# Reshaping a nanobody against the 3-isopropylmalate/(R)-2-methylmalate dehydratase small subunit

Target sequence: MKIRGRVWVLKDKDGKLISDIDTDMIFHNRYLAITDINEMGQYALDNLEGWEDFSRKAKKGDIIIAGENFGSGSSRQQAVDCFKALGIALIVAKSFGAIYKRNAINSALPIIEAKNIEEIDVVDGDEIEVDTETGLITNLKNGKKTYAKPFSSVQRDILEAGGLFEFAKKLEV

Starting nanobody, numbered sequentially along its chain: QLQLVESGGGLVQAGGSMRLSCAASRNIADFFTGWHRQAPGKQRELVAKILGSFIEYADSVKGRFTISRDNTKNTVYLQMNSLKVEDTAVYYCAAYSSAERKQYWGQGTQVTVSS

Every structure and outcome here is a computed prediction, not a laboratory measurement.

## The binder's CDR loops

Trial 1 swaps phenylalanine 54 to isoleucine and serine 98 to glutamate in the starting binder, our first template. Phe54 rests on target Leu164, Phe165 and Ala168. Ser98 touches target Ser153 and Val154 and hydrogen-bonds with Arg156 and Asp157. Would you regret ordering this variant?

Result: Probably; predicted binding is far worse, and no reliable complex emerges. Glutamate may repel target Asp157, but either swap could be responsible.

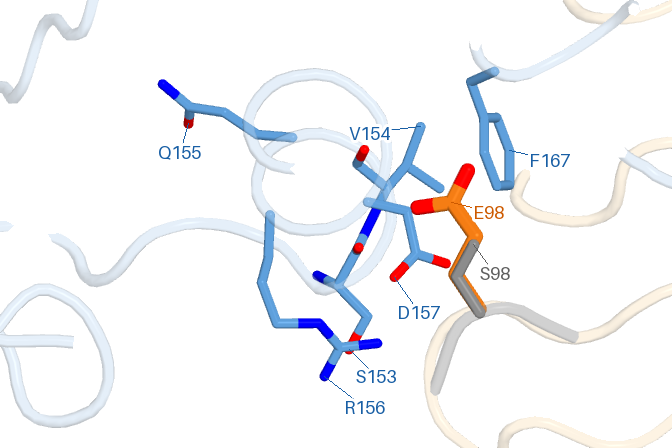
Serine 98 (gray) to glutamate (orange), overlaid on the template's pose, with target residues including Arg156 and Asp157 (blue). Each close-up shows one of several predicted models, with close polar atoms joined by dashes; the text counts only contacts that most of the models share.

Trial 2 swaps tyrosine 96 to phenylalanine and serine 98 to threonine. Tyr96 lies against target Phe167 and Leu171, and Ser98 bonds with target Arg156 and Asp157. Does binding get worse or better?

Result: Much worse, the prediction says. The binder has no dependable placement, and the lost hydroxyl cannot be separated from the added methyl as the cause.

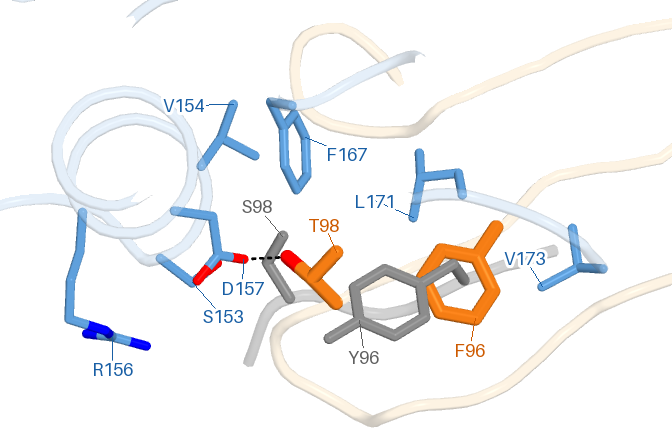
Tyrosine 96 to phenylalanine and serine 98 to threonine, with target Asp157, Phe167 and Leu171.

Trial 3 swaps aspartate 30 to glutamate and glycine 52 to leucine. Asp30 grazes target Val154, while Gly52 has no lasting contact. What do you predict for complex formation?

Result: It is predicted to be favored, and both swaps enter the template. Glu30 still only grazes Val154, but binder Leu52 now meets target Leu164, and binder Leu51 gains target Leu171. Added hydrophobic packing is the likely benefit, although neither swap is tested alone.

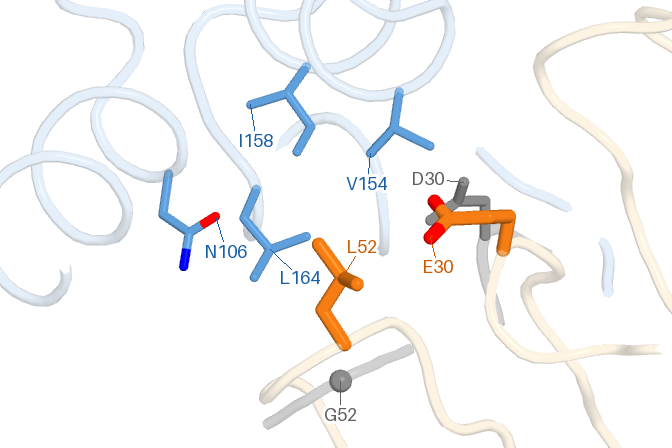
Aspartate 30 to glutamate and glycine 52 to leucine, with target Val154 and Leu164.

## Around the target's last helix and tail

Trial 4 swaps lysine 49 to phenylalanine. Lys49 hydrogen-bonds to the target backbone at Ala168 and Leu171 and touches Val173. True or false: this favors binding?

Result: False; binding is predicted to be strongly disfavored, with no trustworthy pose. A phenyl ring cannot donate hydrogen bonds to backbone carbonyls, which probably explains the loss.

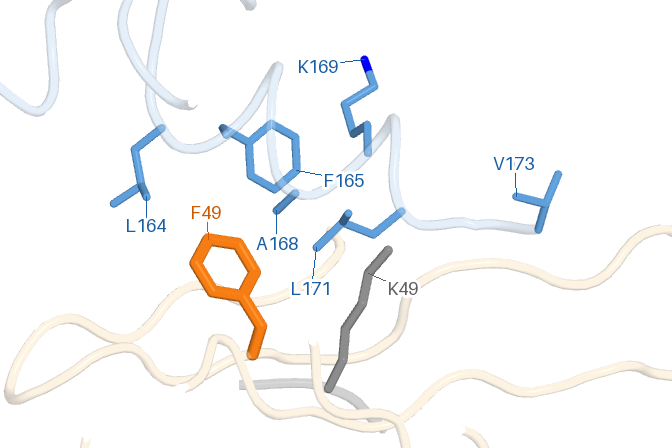
Lysine 49 to phenylalanine, with target Ala168, Leu171 and Val173.

Trial 5 swaps leucine 51 to isoleucine. Leu51 nestles among target Phe167, Ala168, Leu171 and Val173. Does this hurt binding?

Result: No, it is predicted to help, and Ile51 joins the template. Its partners are unchanged, so the contacts do not explain the gain. Branching nearer the backbone may fit this patch better.

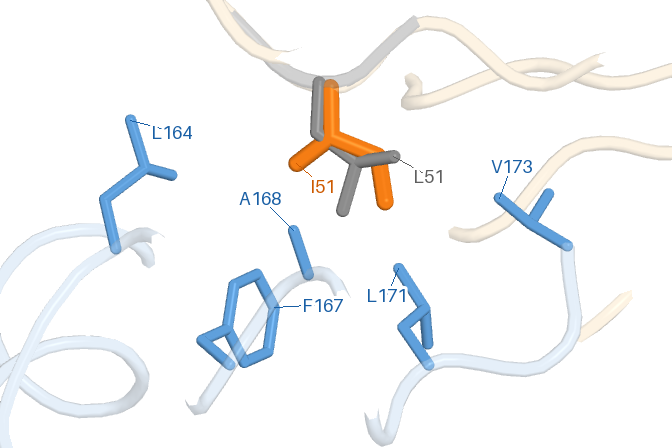
Leucine 51 to isoleucine, with target Phe167, Ala168, Leu171 and Val173.

Trial 6 swaps tyrosine 96 to phenylalanine on its own. Tyr96 now leans on target Leu171 and Val173. Would the variant bind less well than the template?

Result: Yes, it is expected to bind less well. Phe96 keeps both contacts, but binder Ser98 loses its backbone hydrogen bond with target Arg156, and binder Arg101 parts from target Glu160 and Arg156. The tyrosine hydroxyl may help position CDR3.

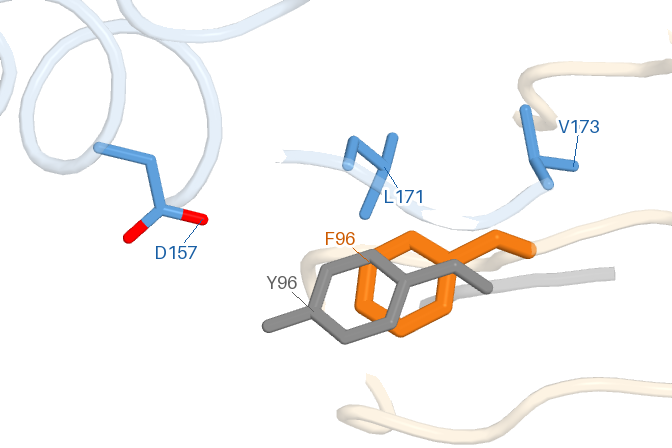
Tyrosine 96 to phenylalanine, with target Asp157, Leu171 and Val173.

Trial 7 swaps isoleucine 51 to alanine. Ile51 covers target Phe167, Ala168, Leu171 and Val173. Is this an order you would regret?

Result: Probably; modelled binding gets worse. Ala51 merely brushes target Leu164 and Ala168, and binder Tyr96 loses target Val173. A methyl group seems too small to cover the patch.

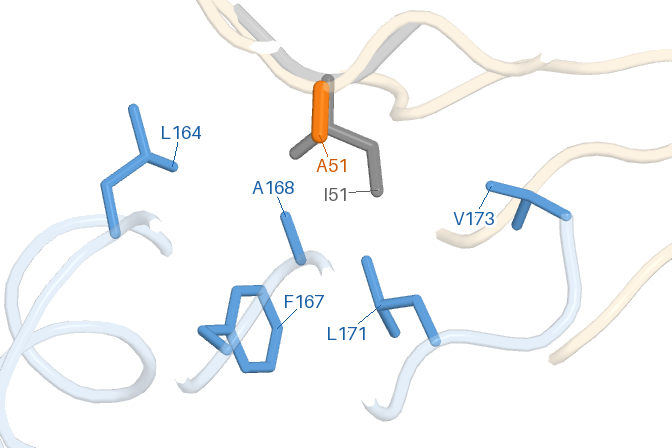
Isoleucine 51 to alanine, with target Leu164, Phe167, Ala168 and Leu171.

Trial 8 swaps lysine 49 to glutamate and tyrosine 96 to leucine. Lys49 bonds to the target backbone at Ala168 and Leu171, and Tyr96 contacts target Leu171 and Val173. Is binding better or worse?

Result: Far worse, by prediction, with no settled complex. Glutamate cannot replace lysine as a hydrogen-bond donor, and leucine lacks tyrosine's ring and hydroxyl. Both could contribute.

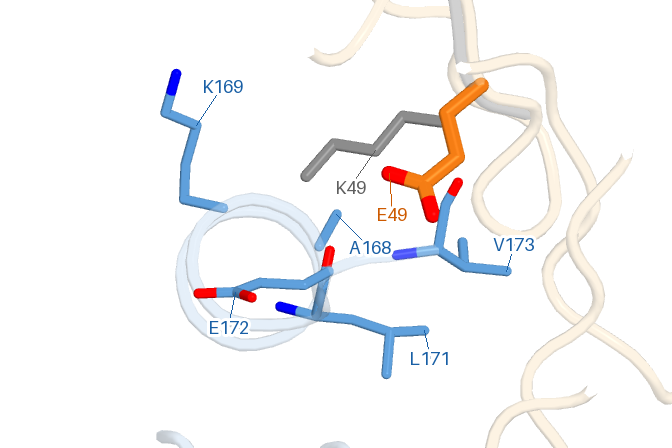
Lysine 49 to glutamate, overlaid on the template's pose, with target Ala168, Leu171 and Glu172.

## The CDR2 and CDR3 contacts

Trial 9 swaps alanine 99 to glutamine. Ala99 lightly touches target Ser153. What happens to complex formation?

Result: It is predicted to be essentially unaffected, and the template keeps Ala99. Gln99 makes the same glancing contact, suggesting that the longer side chain finds little to engage.

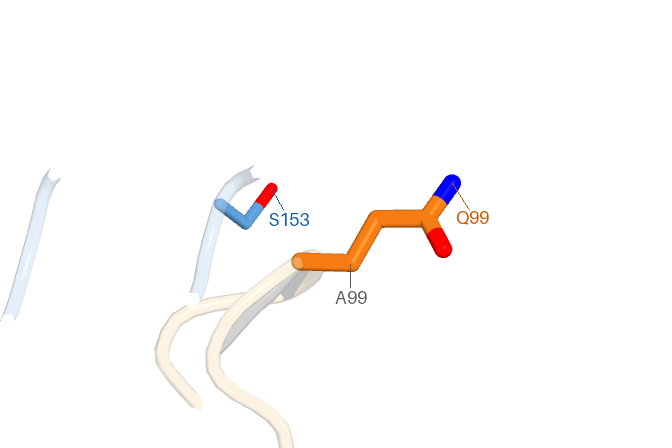
Alanine 99 to glutamine, with target Ser153.

Trial 10 swaps glutamate 56 to tryptophan. Glu56 forms a salt bridge with target Lys169. True or false: this improves on the template?

Result: False; computed binding is far worse. Trp56 finds no stable partner, binder His36 and Tyr96 lose their packing against target Val173, and binder Gln103 shifts its hydrogen bond from the target's Glu172 backbone to Val173. The charge pair likely helps keep the interface aligned.

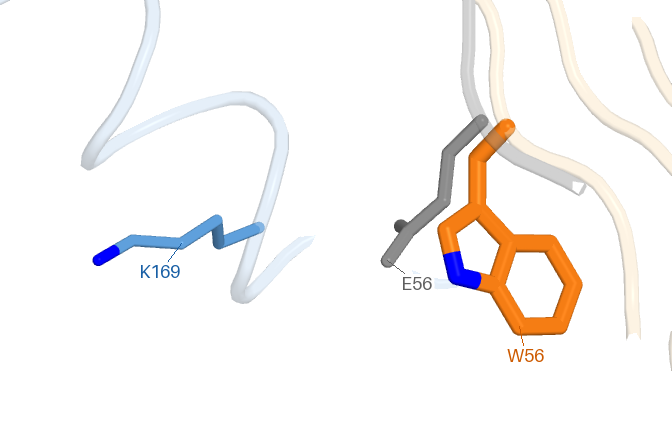
Glutamate 56 to tryptophan, with target Lys169.

Trial 11 swaps isoleucine 51 to tyrosine. Ile51 sits on the target patch of Phe167, Ala168, Leu171 and Val173. Does binding suffer?

Result: Yes, it is predicted to suffer greatly. Tyr51 contacts target Val154 and Leu164 instead. Binder Phe32 gains target Ala168 and binder Lys49 bonds to the target's Lys169 backbone, but the binder loses the salt bridges of Glu56 and Arg101 and the backbone hydrogen bond of Ser98. The ring is probably too bulky for the original site.

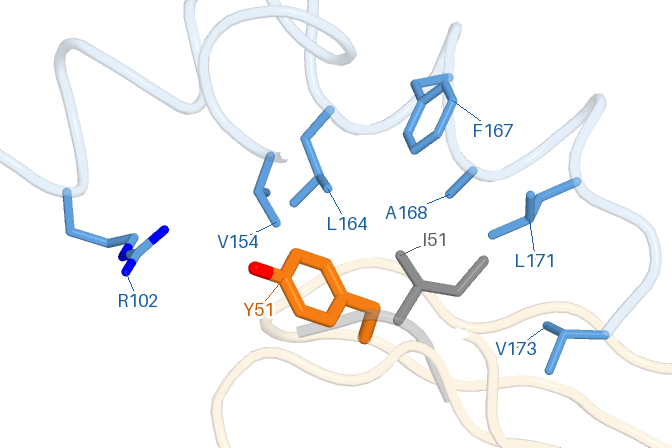
Isoleucine 51 to tyrosine, with target Val154, Leu164, Phe167 and Leu171.

Trial 12 swaps tyrosine 96 to methionine and glutamine 103 to tryptophan. Both original residues touch target Val173. Tyr96 also meets target Leu171, and Gln103 hydrogen-bonds to the target's Glu172 backbone. Would this variant bind less well?

Result: Yes, much less well in the prediction, which yields no credible pose. Lost polar groups or crowding at the tail could be responsible, but neither swap is isolated.

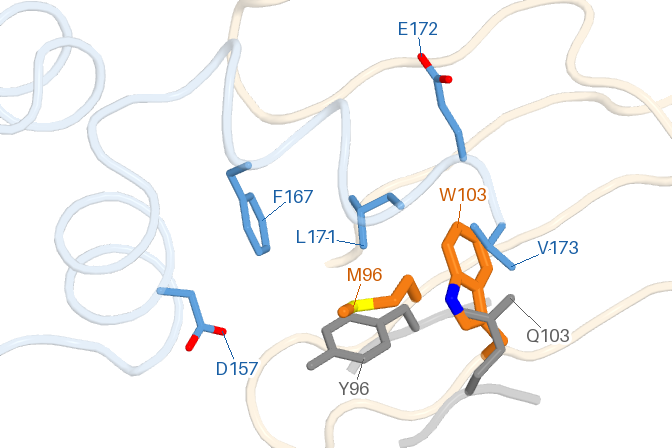
Tyrosine 96 to methionine and glutamine 103 to tryptophan, with target Leu171, Glu172 and Val173.

Trial 13 swaps serine 98 to tyrosine and arginine 101 to aspartate. Ser98 bonds with target Arg156 and Asp157. Arg101 pairs with target Glu160, close to the like-charged Arg156. Would you regret this order?

Result: Probably; expected binding falls sharply, and the binder's position becomes uncertain. Tyrosine may crowd the target helix, aspartate may repel Glu160, or both.

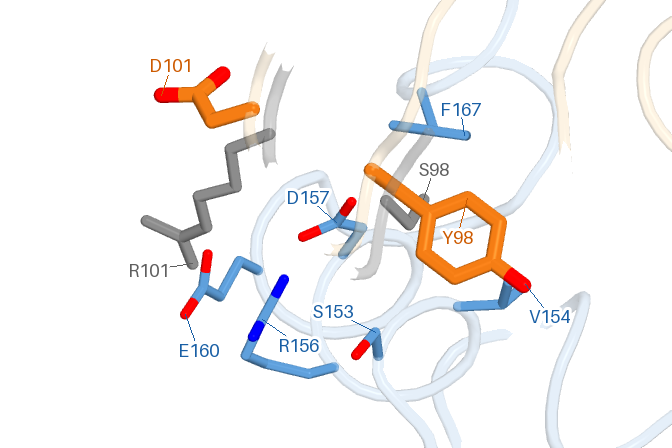
Serine 98 to tyrosine and arginine 101 to aspartate, overlaid on the template's pose, with target Arg156, Asp157 and Glu160.

## CDR1 and its CDR3 neighbors

Trial 14 swaps phenylalanine 32 to lysine and tyrosine 96 to phenylalanine. Phe32 presses against target Val154, Phe167 and Leu171, and Tyr96 against target Leu171 and Val173. Which way does binding move?

Result: It is predicted to get far worse, with no reliable pose. Phe96 alone does less harm in trial 6, so the extra damage plausibly comes from putting charged lysine against a hydrophobic surface.

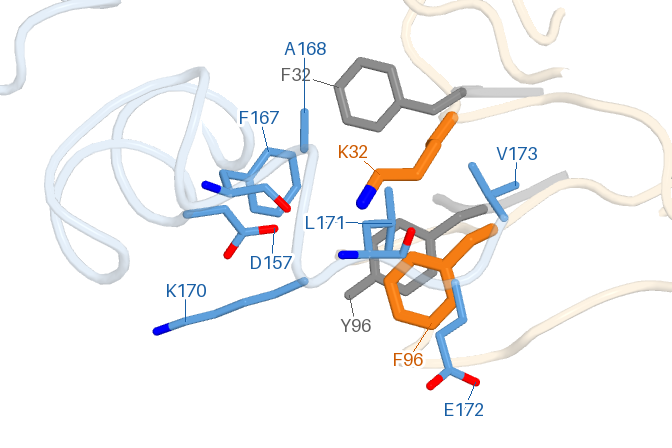
Phenylalanine 32 to lysine and tyrosine 96 to phenylalanine, overlaid on the template's pose, with target Phe167, Leu171 and Val173.

Trial 15 swaps glycine 34 to alanine and arginine 101 to leucine. Gly34 skims target Val173, and Arg101 forms a salt bridge with target Glu160. How do you expect complex formation to respond?

Result: It is predicted to be heavily disfavored, and no convincing arrangement appears. Leucine cannot keep the salt bridge, though the added methyl at position 34 may also matter.

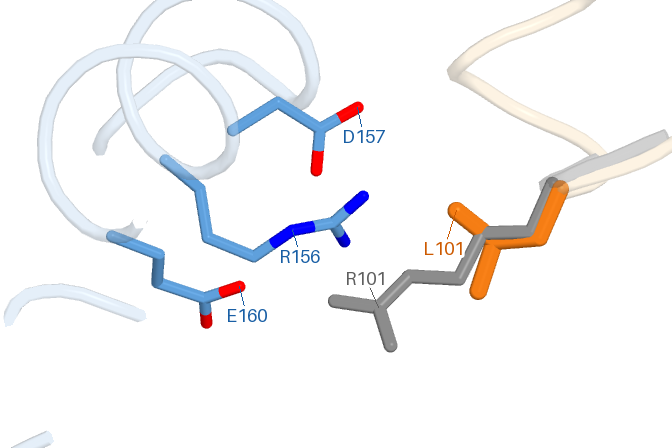
Arginine 101 to leucine, overlaid on the template's pose, with target Arg156, Asp157 and Glu160.

Trial 16 swaps glycine 34 to methionine. Gly34 makes only faint contact with target Val173. True or false: this favors binding?

Result: False; predicted binding is much weaker. Met34 just brushes target Leu171. Binder His36 loses its hydrogen bond and packing with target Val173, and binder Lys49 loses its bond to the target's Leu171 backbone. The long side chain probably displaces the tail.

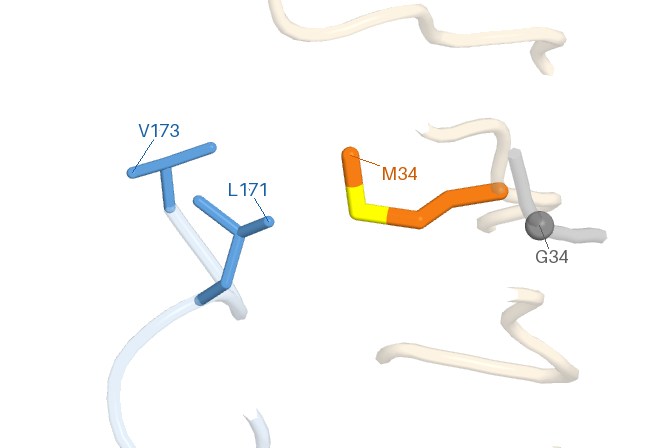
Glycine 34 to methionine, with target Leu171 and Val173.

## The whole interface

The best design comes from trial 5 and carries aspartate 30 to glutamate, leucine 51 to isoleucine and glycine 52 to leucine. It is predicted to bind far better than the start, with moderate confidence in its interface.

Final sequence: QLQLVESGGGLVQAGGSMRLSCAASRNIAEFFTGWHRQAPGKQRELVAKIILSFIEYADSVKGRFTISRDNTKNTVYLQMNSLKVEDTAVYYCAAYSSAERKQYWGQGTQVTVSS

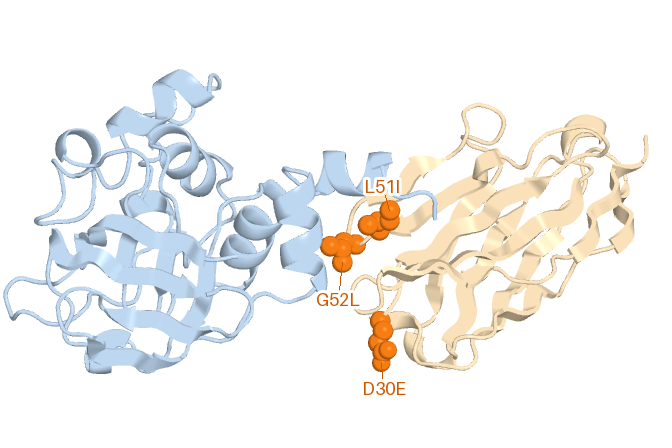
The final complex, with the target pale blue, the binder pale orange and side chains that differ from the start as orange spheres.

The predictions favor close hydrophobic cover of target Phe167, Ala168, Leu171 and Val173. At binder position 51, isoleucine does best, ahead of leucine, small alanine and bulky tyrosine. Binder Phe32 and Tyr96, with its hydroxyl, add aromatic packing, while Phe54 reaches target Phe165. Binder Leu52 extends the cover to target Leu164, though its benefit is seen only alongside Glu30.

They also favor keeping the binder's polar anchors: Lys49 donating hydrogen bonds to the target backbone, and acidic Glu56 opposite target Lys169. Small, polar Ser98 by target Asp157, basic Arg101 by target Glu160 and Gln103 at the tail look worth keeping too, although they change only in paired swaps.

Avoid a positive charge at binder position 32, aromatics at 49 and 56, and bulk at 34, where glycine seems to leave room for the target's tail to reach binder His36. Position 99 tolerates glutamine, with no predicted gain.